# Nanobody mutations against a Chloroflexota cytotoxin

Target, a cytotoxin from Chloroflexota (possibly a single domain of it): MKFRPIQTFWKAYADLPADIKEQARVAFRRFQDGVEHPPFHPLLRIRKMQGHSDIWEGHVNLQYVFTFHIEYDSETGEPTYIFRNIGTHDIYRRP

Starting nanobody, numbered sequentially along the chain: EVQLVESGGGLVQAGGSLRLSCVASGIDISKSWMAWYRQPPGNERDWVATIVDDNTYYADSVKGRFTVSRDNAKNTLYLQMNSLEPEDTATYYCWDFWDDIWGQGTLVTVSS

Computed backbone of the complex, before any changes:
């Protein structure tokens, strides 16, 4: 199982307040655990984004969210979770 | 216990090059999101570069001049810095995203 950010995610993460960065790391560890040992932690509130067939969202807290999509290896079927963006709900314009 | 130890800093003339190293222990850097940050004198830490798997990302101010890489067998992260400018003067830190662990830093001074 692999987890990979894109550049948009890194730029957004780098600009987060320090306390939000800490909460995001906790959320991403919960995410990793939920991938390895389903189901996802309830506080992540993982769901598909309405209007996007391939984009999912998860939650850092009530105000901060992250987005991802999943790519599958064509030979092995192994998933890679691509973290796309993180921030307030404003990121829904650029998921 | 996770530890990150930077080295390779020093004094260099503008236009010169340096390669920084970050030796990690207690983690497998091939499975972590690793980054370089720098702190210019009297300023905040600024993001420099990130490596995840085979993907690299750079701040606009260093793109084309700096290259991040790693040697998984040595569990060592590298930052190759070319075409150095006085504005690159800073203490450089390596950082492990998942554990939020910083090294002690290595000082780079670029003289004009």
């Amino acid at each position: 199982m692999k987890f990979r950010p894109i550049q948009t995610f890194w730029k957004a993460y780098a600009d987060l307040p320090a306390d939000i960065k800490e909460q995001a790391r906790v959320a991403f560890r919960r995410f990793q655990d939920g991938v390895e040992h389903p189901p996802f932690h309830p506080l992540l509130r993982i769901r598909k984004m309405q209007g996007h067939s391939d984009i999912w969202e998860g939650h850092v807290n009530l105000q901060y969210v992250f987005t991802f999509h999943i790519e599958y290896d064509s030979e092995t079927g192994e998933p890679t979770y691509i973290f796309r963006n993180i921030g307030t709900h404003d990121i829904y314009r650029r998921p | 216990e996770v530890q990150l130890v930077e080295s390779g800093g020093g004094l260099v003339q503008a236009g010169g090059s340096l390669r920084l190293s970050c030796v990690a222990s207690g983690i497998d850097i091939s499975k972590s999101w690793m980054a370089w940050y720098r702190q210019p004198p009297g300023n905040e830490r600024d993001w420099v570069a990130t490596i995840v798997d085979d993907n690299t990302y750079y701040a606009d101010s260093v793109k084309g001049r700096f290259t991040v890489s790693r040697d998984n067998a040595k569990n060592t992260l590298y930052l190759q810095m070319n075409s150095l400018e006085p504005e690159d003067t800073a203490t450089y830190y390596c950082w492990d995203f998942w554990d939020d662990i910083w090294g002690q830093g290595t000082l780079v001074t670029v003289s004009s």

All structures and binding effects here are model predictions, and experiments might show something different.

## Variant 1: W33F, N55G, F97A

The starting design served as the first baseline. It could not be placed reliably on the target, so W33 (CDR1), N55 (CDR2) and F97 (CDR3) had no known partners. With all three made smaller, the nanobody was expected to be a weaker binder. Its placement remained uncertain, and no single mutation could be blamed.

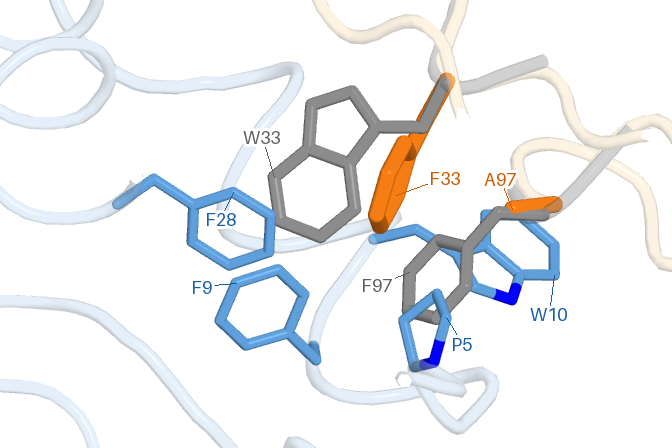
W33F and F97A near target P5, F9, W10 and F28, with the old binder overlaid on the new pose; old side chains are gray, new ones orange and target residues blue. Dashes in these pictures mark polar contacts in a single prediction; the description keeps to bonds found in a majority of the models.

## Variant 2: F97Y

This mutation added a hydroxyl to the CDR3 ring at F97, whose contacts were unknown. A weaker binder was predicted. The site may prefer a purely nonpolar ring, but there was no dependable pose to confirm that.

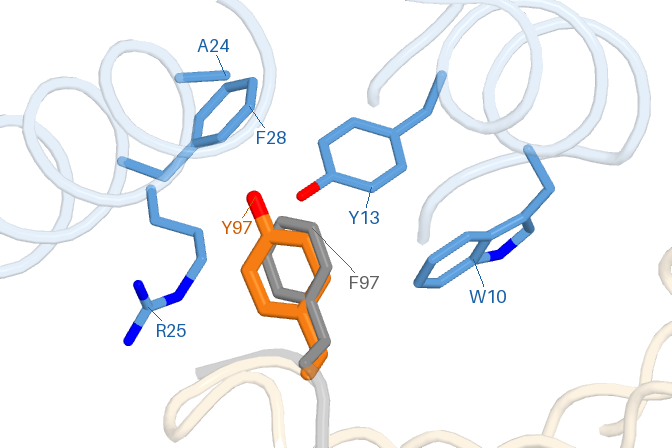
F97Y with target W10, Y13, R25 and F28.

## Variant 3: N55S

N55, also without established contacts, became a shorter polar residue. Expected binding was essentially unchanged. The pose stayed unresolved, and the starting design was kept.

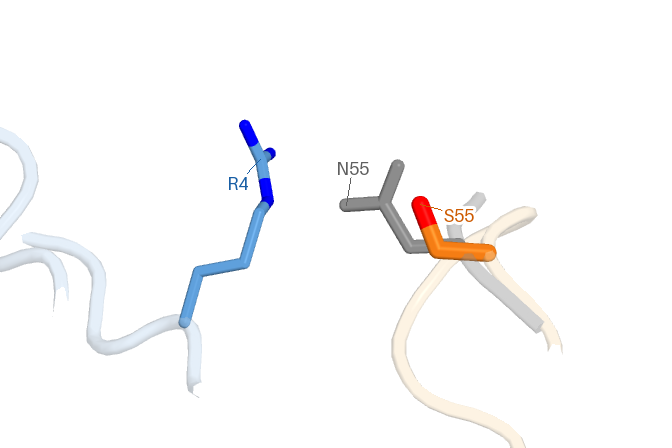
N55S beside target R4.

## Variant 4: N55G, F97A, D100F

Two truncations were combined with an acid-to-aromatic swap at D100 in CDR3, all at positions with no assignable partners. The result was expected to be a weaker binder. No clear interface emerged to explain why.

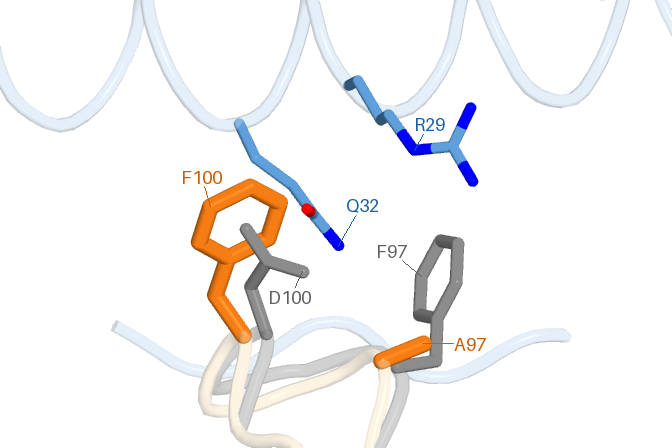
F97A and D100F with target R29 and Q32, the old binder overlaid on the new pose.

## Variant 5: Y57K

In CDR2, Y57 had no known contacts and was exchanged for a long, positively charged lysine. The prediction was for a weaker binder, again without a trustworthy pose or a visible cause.

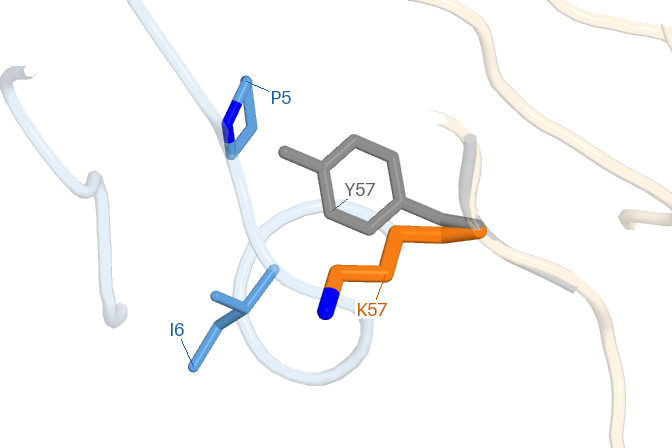
Y57K near target P5 and I6, the old binder overlaid on the new pose.

## Variant 6: Y57S

The same tyrosine was shortened to serine. This variant was expected to be a much stronger binder and became the baseline. A defined pose appeared, with S57 hydrogen-bonded to the backbone of target P5. A small side chain probably let CDR2 approach the target's N-terminal strand more closely than tyrosine or lysine allowed.

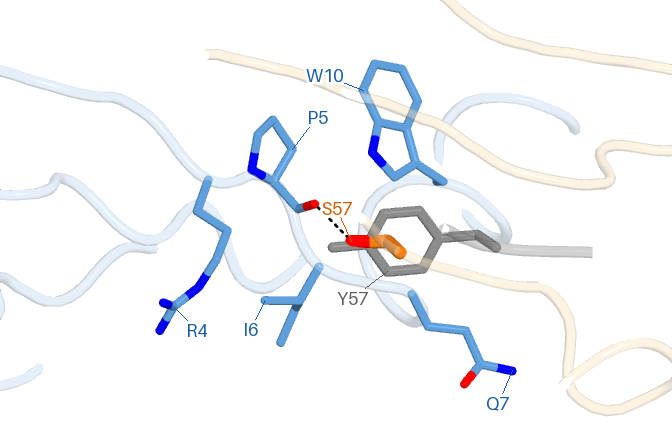
Y57S with target R4, P5, I6, Q7 and W10.

## Variant 7: V52I, N55Y, D100W

Three residues grew larger. V52 in CDR2 had rested against target F3 and P5, N55 had touched target R4 and hydrogen-bonded to the F3 backbone, and D100 had formed a salt bridge with target R25. Together the mutations were expected to give a far weaker binder. The pose became unreliable, perhaps through crowding or the loss of polar partners.

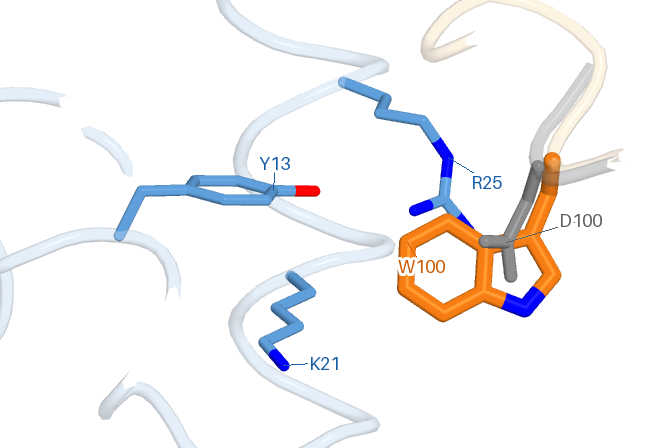
D100W near target Y13, K21 and R25, the variant overlaid on the earlier pose.

## Variant 8: N55S, S57Y, D99E

N55 and S57 had bonded to the backbone of target F3 and P5, respectively, while D99 in CDR3 had no lasting contact. Changing all three produced a much weaker predicted binder, with no dependable pose. The return of tyrosine at 57 was the likeliest cause given variant 6, though it was not isolated here.

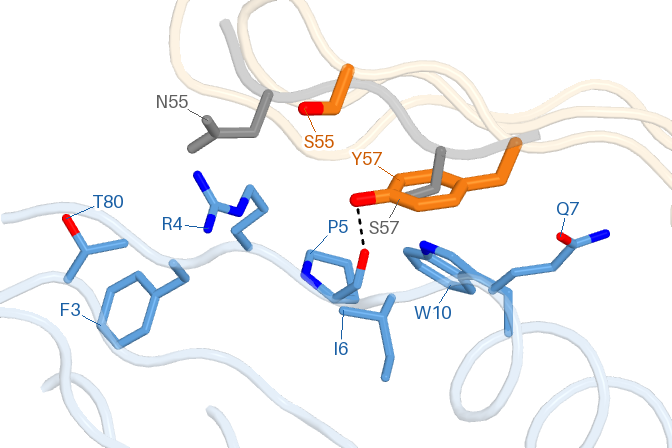
S57Y and N55S with target F3, R4, P5, Q7 and W10.

## Variant 9: N55D

Aspartate replaced the amide that lay against target R4 and bonded to the F3 backbone. The nanobody was expected to be a far weaker binder. D55 gained a salt bridge with R4, but the F3 bond disappeared, as did the binder's W33, D53 and S57 contacts with target F28, K2 and P5, respectively. A third consecutive acid, after D53 and D54, may have unsettled the loop.

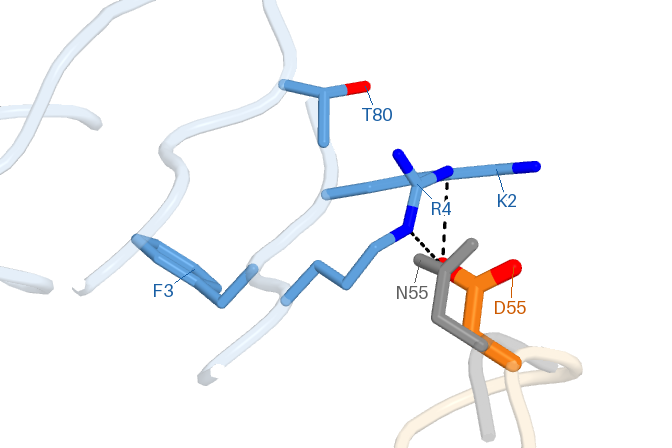
N55D with target K2, F3, R4 and T80.

## Variant 10: D53V

D53 in CDR2 had contacted target K2 and hydrogen-bonded to the F3 backbone. With valine there, the prediction was a much weaker binder. V53 only grazed target M1, although the binder's T50 gained a hydrogen bond to target W10. Valine's side chain cannot hydrogen-bond, so losing the link to the strand probably mattered.

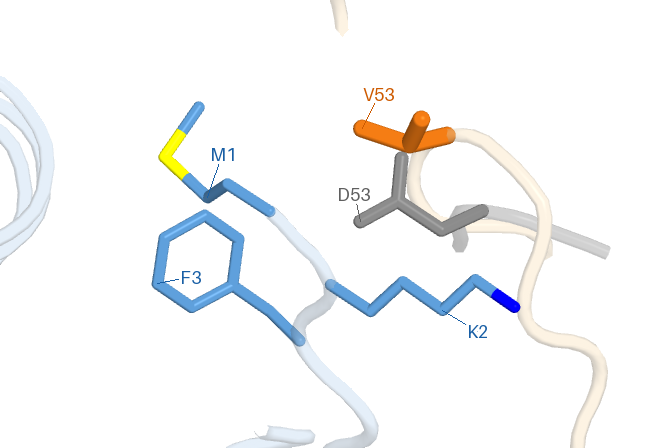
D53V with target M1, K2 and F3.

## Variant 11: V52T

V52, nestled against target F3 and P5, became the similarly shaped but polar threonine. The variant was expected to bind about as well as the baseline and was not kept. T52 bonded to the F3 backbone while N55 stopped doing so, suggesting an even trade. New contacts from binder T50, D60 and W98 to target W10, Q7 and R25 brought no evident net gain.

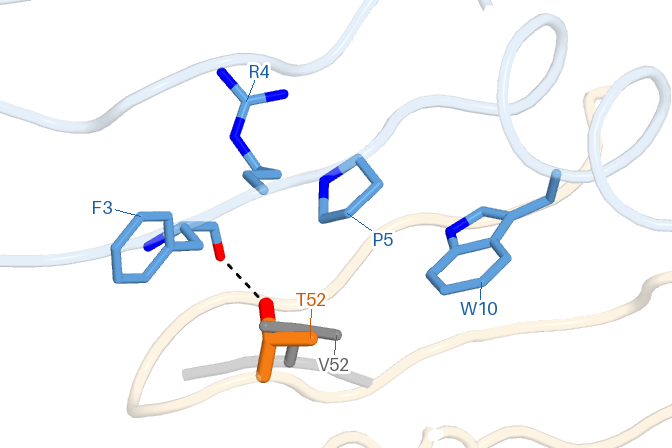
V52T with target F3, R4, P5 and W10.

## Variant 12: S32R

S32 in CDR1, which made no consistent target contact, became arginine. A stronger binder was expected, and R32 joined S57 in the baseline. The arginine had no consistent partner either, so the contacts did not explain the gain.

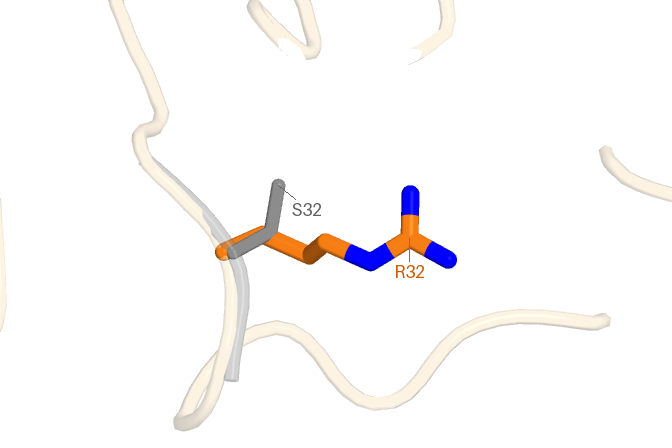
S32R, with no target residue close enough to be drawn.

## Variant 13: D53V

Valine was tried on the R32 baseline, where D53 still touched target K2 and bonded to the F3 backbone. This was again expected to be a far weaker binder. V53 now lay against target M1 and F3, binder N55 shifted from R4 to F3, and W33 bonded to target Q32. These contacts apparently could not replace the backbone bond.

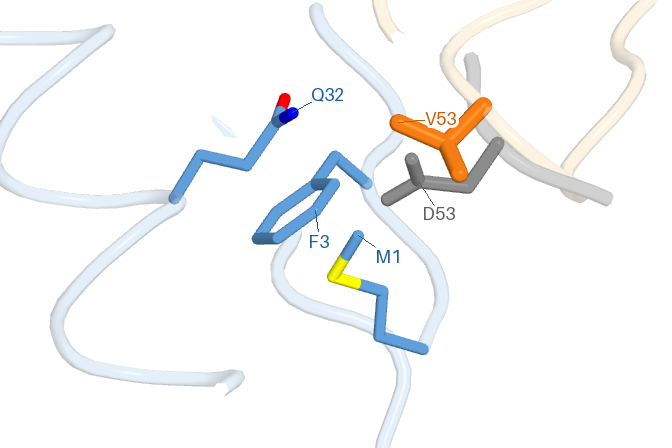
D53V with target M1, F3 and Q32, the old binder overlaid on the new pose.

## Variant 14: N55D

In this baseline N55 contacted only target R4. Making it aspartate gave a much weaker predicted binder. D55 touched target K2 and formed a salt bridge with R4, but binder D53 lost its bond to the F3 backbone. As in variant 9, the charge pair seemed to cost the loop part of its grip on the strand.

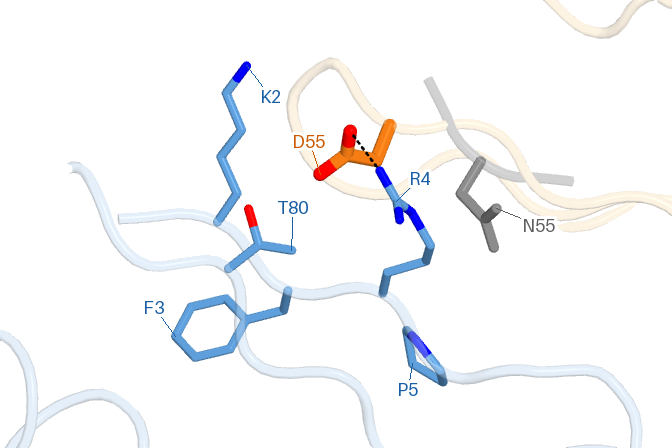
N55D with target K2, F3, R4 and P5.

## Variant 15: V52T, D53V, N55D

Three CDR2 mutations were combined. V52 had touched target F3 and P5, D53 had contacted K2 and the F3 backbone, and N55 had rested on R4. The combination was expected to be a far stronger binder, and all three were carried forward.

T52 supplied the bond to the F3 backbone, V53 covered target M1 and F3, and D55 touched K2 and formed a salt bridge with R4. Binder K31 engaged target Q32 and E36, and W33 bonded to Q32, while W33 and T50 stopped packing against target W10.

None of these mutations had helped alone, so they probably depended on one another. Threonine could take over the backbone bond, freeing position 53 to be hydrophobic, and removing D53 let D55 arrive without creating three acids in a row.

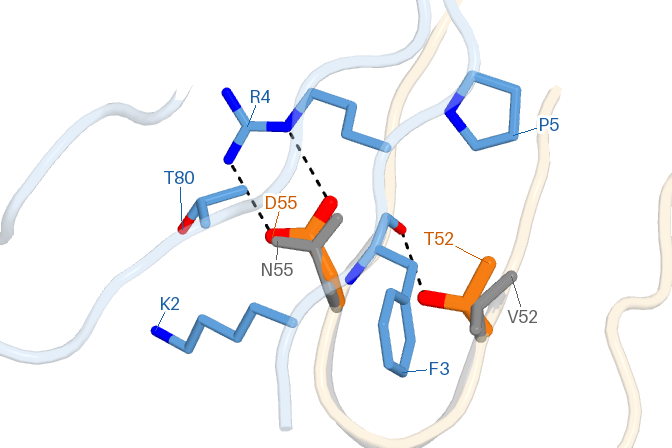
N55D and V52T with target K2, F3, R4 and P5, the old binder overlaid on the new pose.

## Variant 16: D54K, D55L, W95Y

D54 had hydrogen-bonded to the backbone of target M1, D55 had paired with R4, and W95 in CDR3 had lain against target W10 and Y13. Replacing them was expected to yield a much weaker binder. K54 sat by target K2, L55 touched K2 and R4 without a salt bridge, and Y95 hardly reached Y13. Binder K31 also lost its partners. Removing two acids beside a basic strand and shrinking the ring could both have contributed.

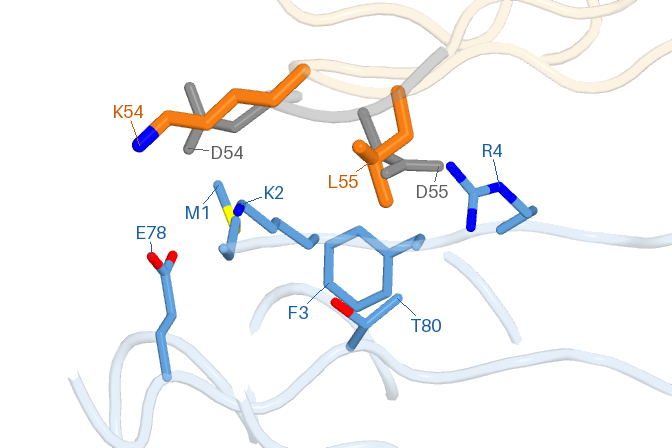
D55L and D54K with target M1, K2, F3 and R4.

## Variant 17: V53D, D55G, F97A

V53 had covered target M1 and F3, D55 had held R4, and F97 had sat among target W10, Y13, R25 and F28. The triple mutant was predicted to be a far weaker binder and could not be placed reliably. Emptying the space filled by F97 was a plausible cause, but the CDR2 mutations could have been responsible too.

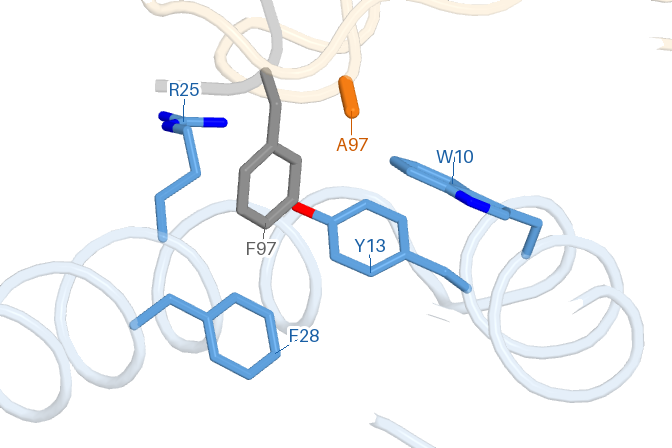
F97A with target W10, Y13, R25 and F28.

## Variant 18: T52I

T52, which touched target F3 and bonded to its backbone, became the larger, nonpolar isoleucine. A much weaker binder was expected. I52 contacted F3 and target P5 but made no hydrogen bond. Binder V53 lost M1 and F3, and D54 lost its backbone-to-backbone bond with M1. With valine at 53, the threonine hydroxyl appeared to anchor the loop, though extra bulk may also have hurt.

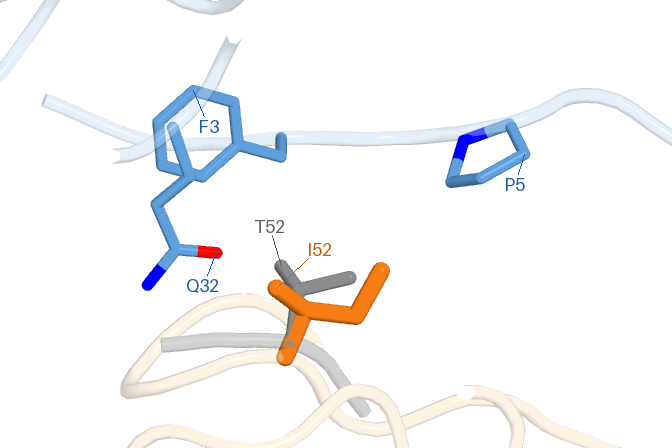
T52I with target F3, P5 and Q32.

## Variant 19: T52V, V53D, D55S

Positions 52 and 53 reverted to their starting residues and D55 became serine. The outgoing trio had spanned target M1 to R4. This variant was expected to be a weaker binder. V52 touched target P5, D53 regained K2 and the F3 backbone bond, and S55 met R4 without a salt bridge. Binder K31 lost target Q32 and E36, and W33 traded F28 for W10. The restored backbone bond may have limited the damage.

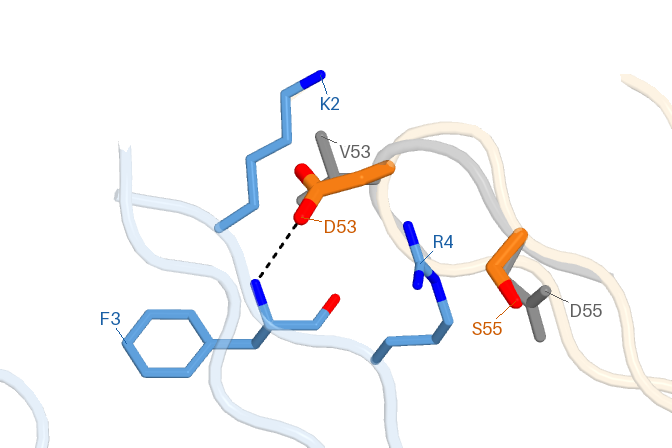
V53D and D55S with target K2, F3 and R4, the old binder overlaid on the new pose.

## The resulting design

Variant 15 was the best overall, carrying S32R, V52T, D53V, N55D and Y57S. It had a confidently modelled interface and was expected to be a far stronger binder than the start.

Final sequence: EVQLVESGGGLVQAGGSLRLSCVASGIDISKRWMAWYRQPPGNERDWVATITVDDTSYADSVKGRFTVSRDNAKNTLYLQMNSLEPEDTATYYCWDFWDDIWGQGTLVTVSS

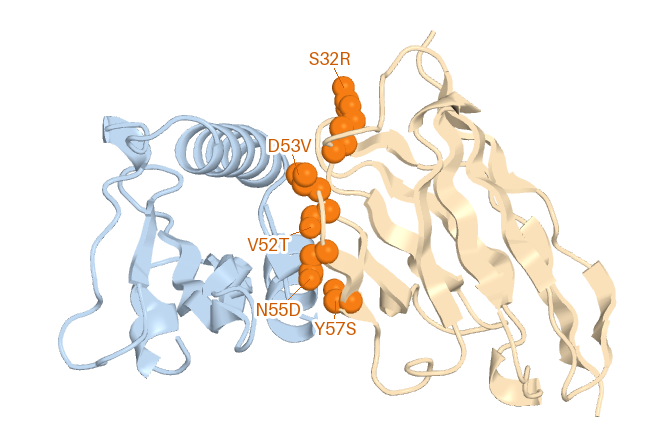
The whole final complex, with the target pale blue, the binder pale orange and side chains that differ from the start as orange spheres.

## What the predictions favored for this target

Along the target's N-terminal strand, the predictions favored a CDR2 with threonine at 52 bonding to the F3 backbone, valine at 53 covering M1 and F3, and aspartate at 55 pairing with R4. These worked as a set, alongside D54 on the M1 backbone. Position 57 favored a small serine, and arginine at 32 helped for no visible reason.

The target's hydrophobic surface was met by aromatic side chains. Binder W33 contacted F3, P5, F28 and F83, W47 contacted Q7 and W10, and W95 lay on W10 and Y13. F97 sat among W10, Y13, R25 and F28, and W98 against F28, R29 and Q32. Binder K31 and D100 paired with target E36 and R25. Most of these positions were never mutated alone, so their importance was inferred mainly from the modelled structure.

The predictions argued against tyrosine or lysine at 57, against replacing F97, and against removing the F3 backbone bond without another residue to supply it. They also disfavored adding D55 while D53 remained, even though its salt bridge formed.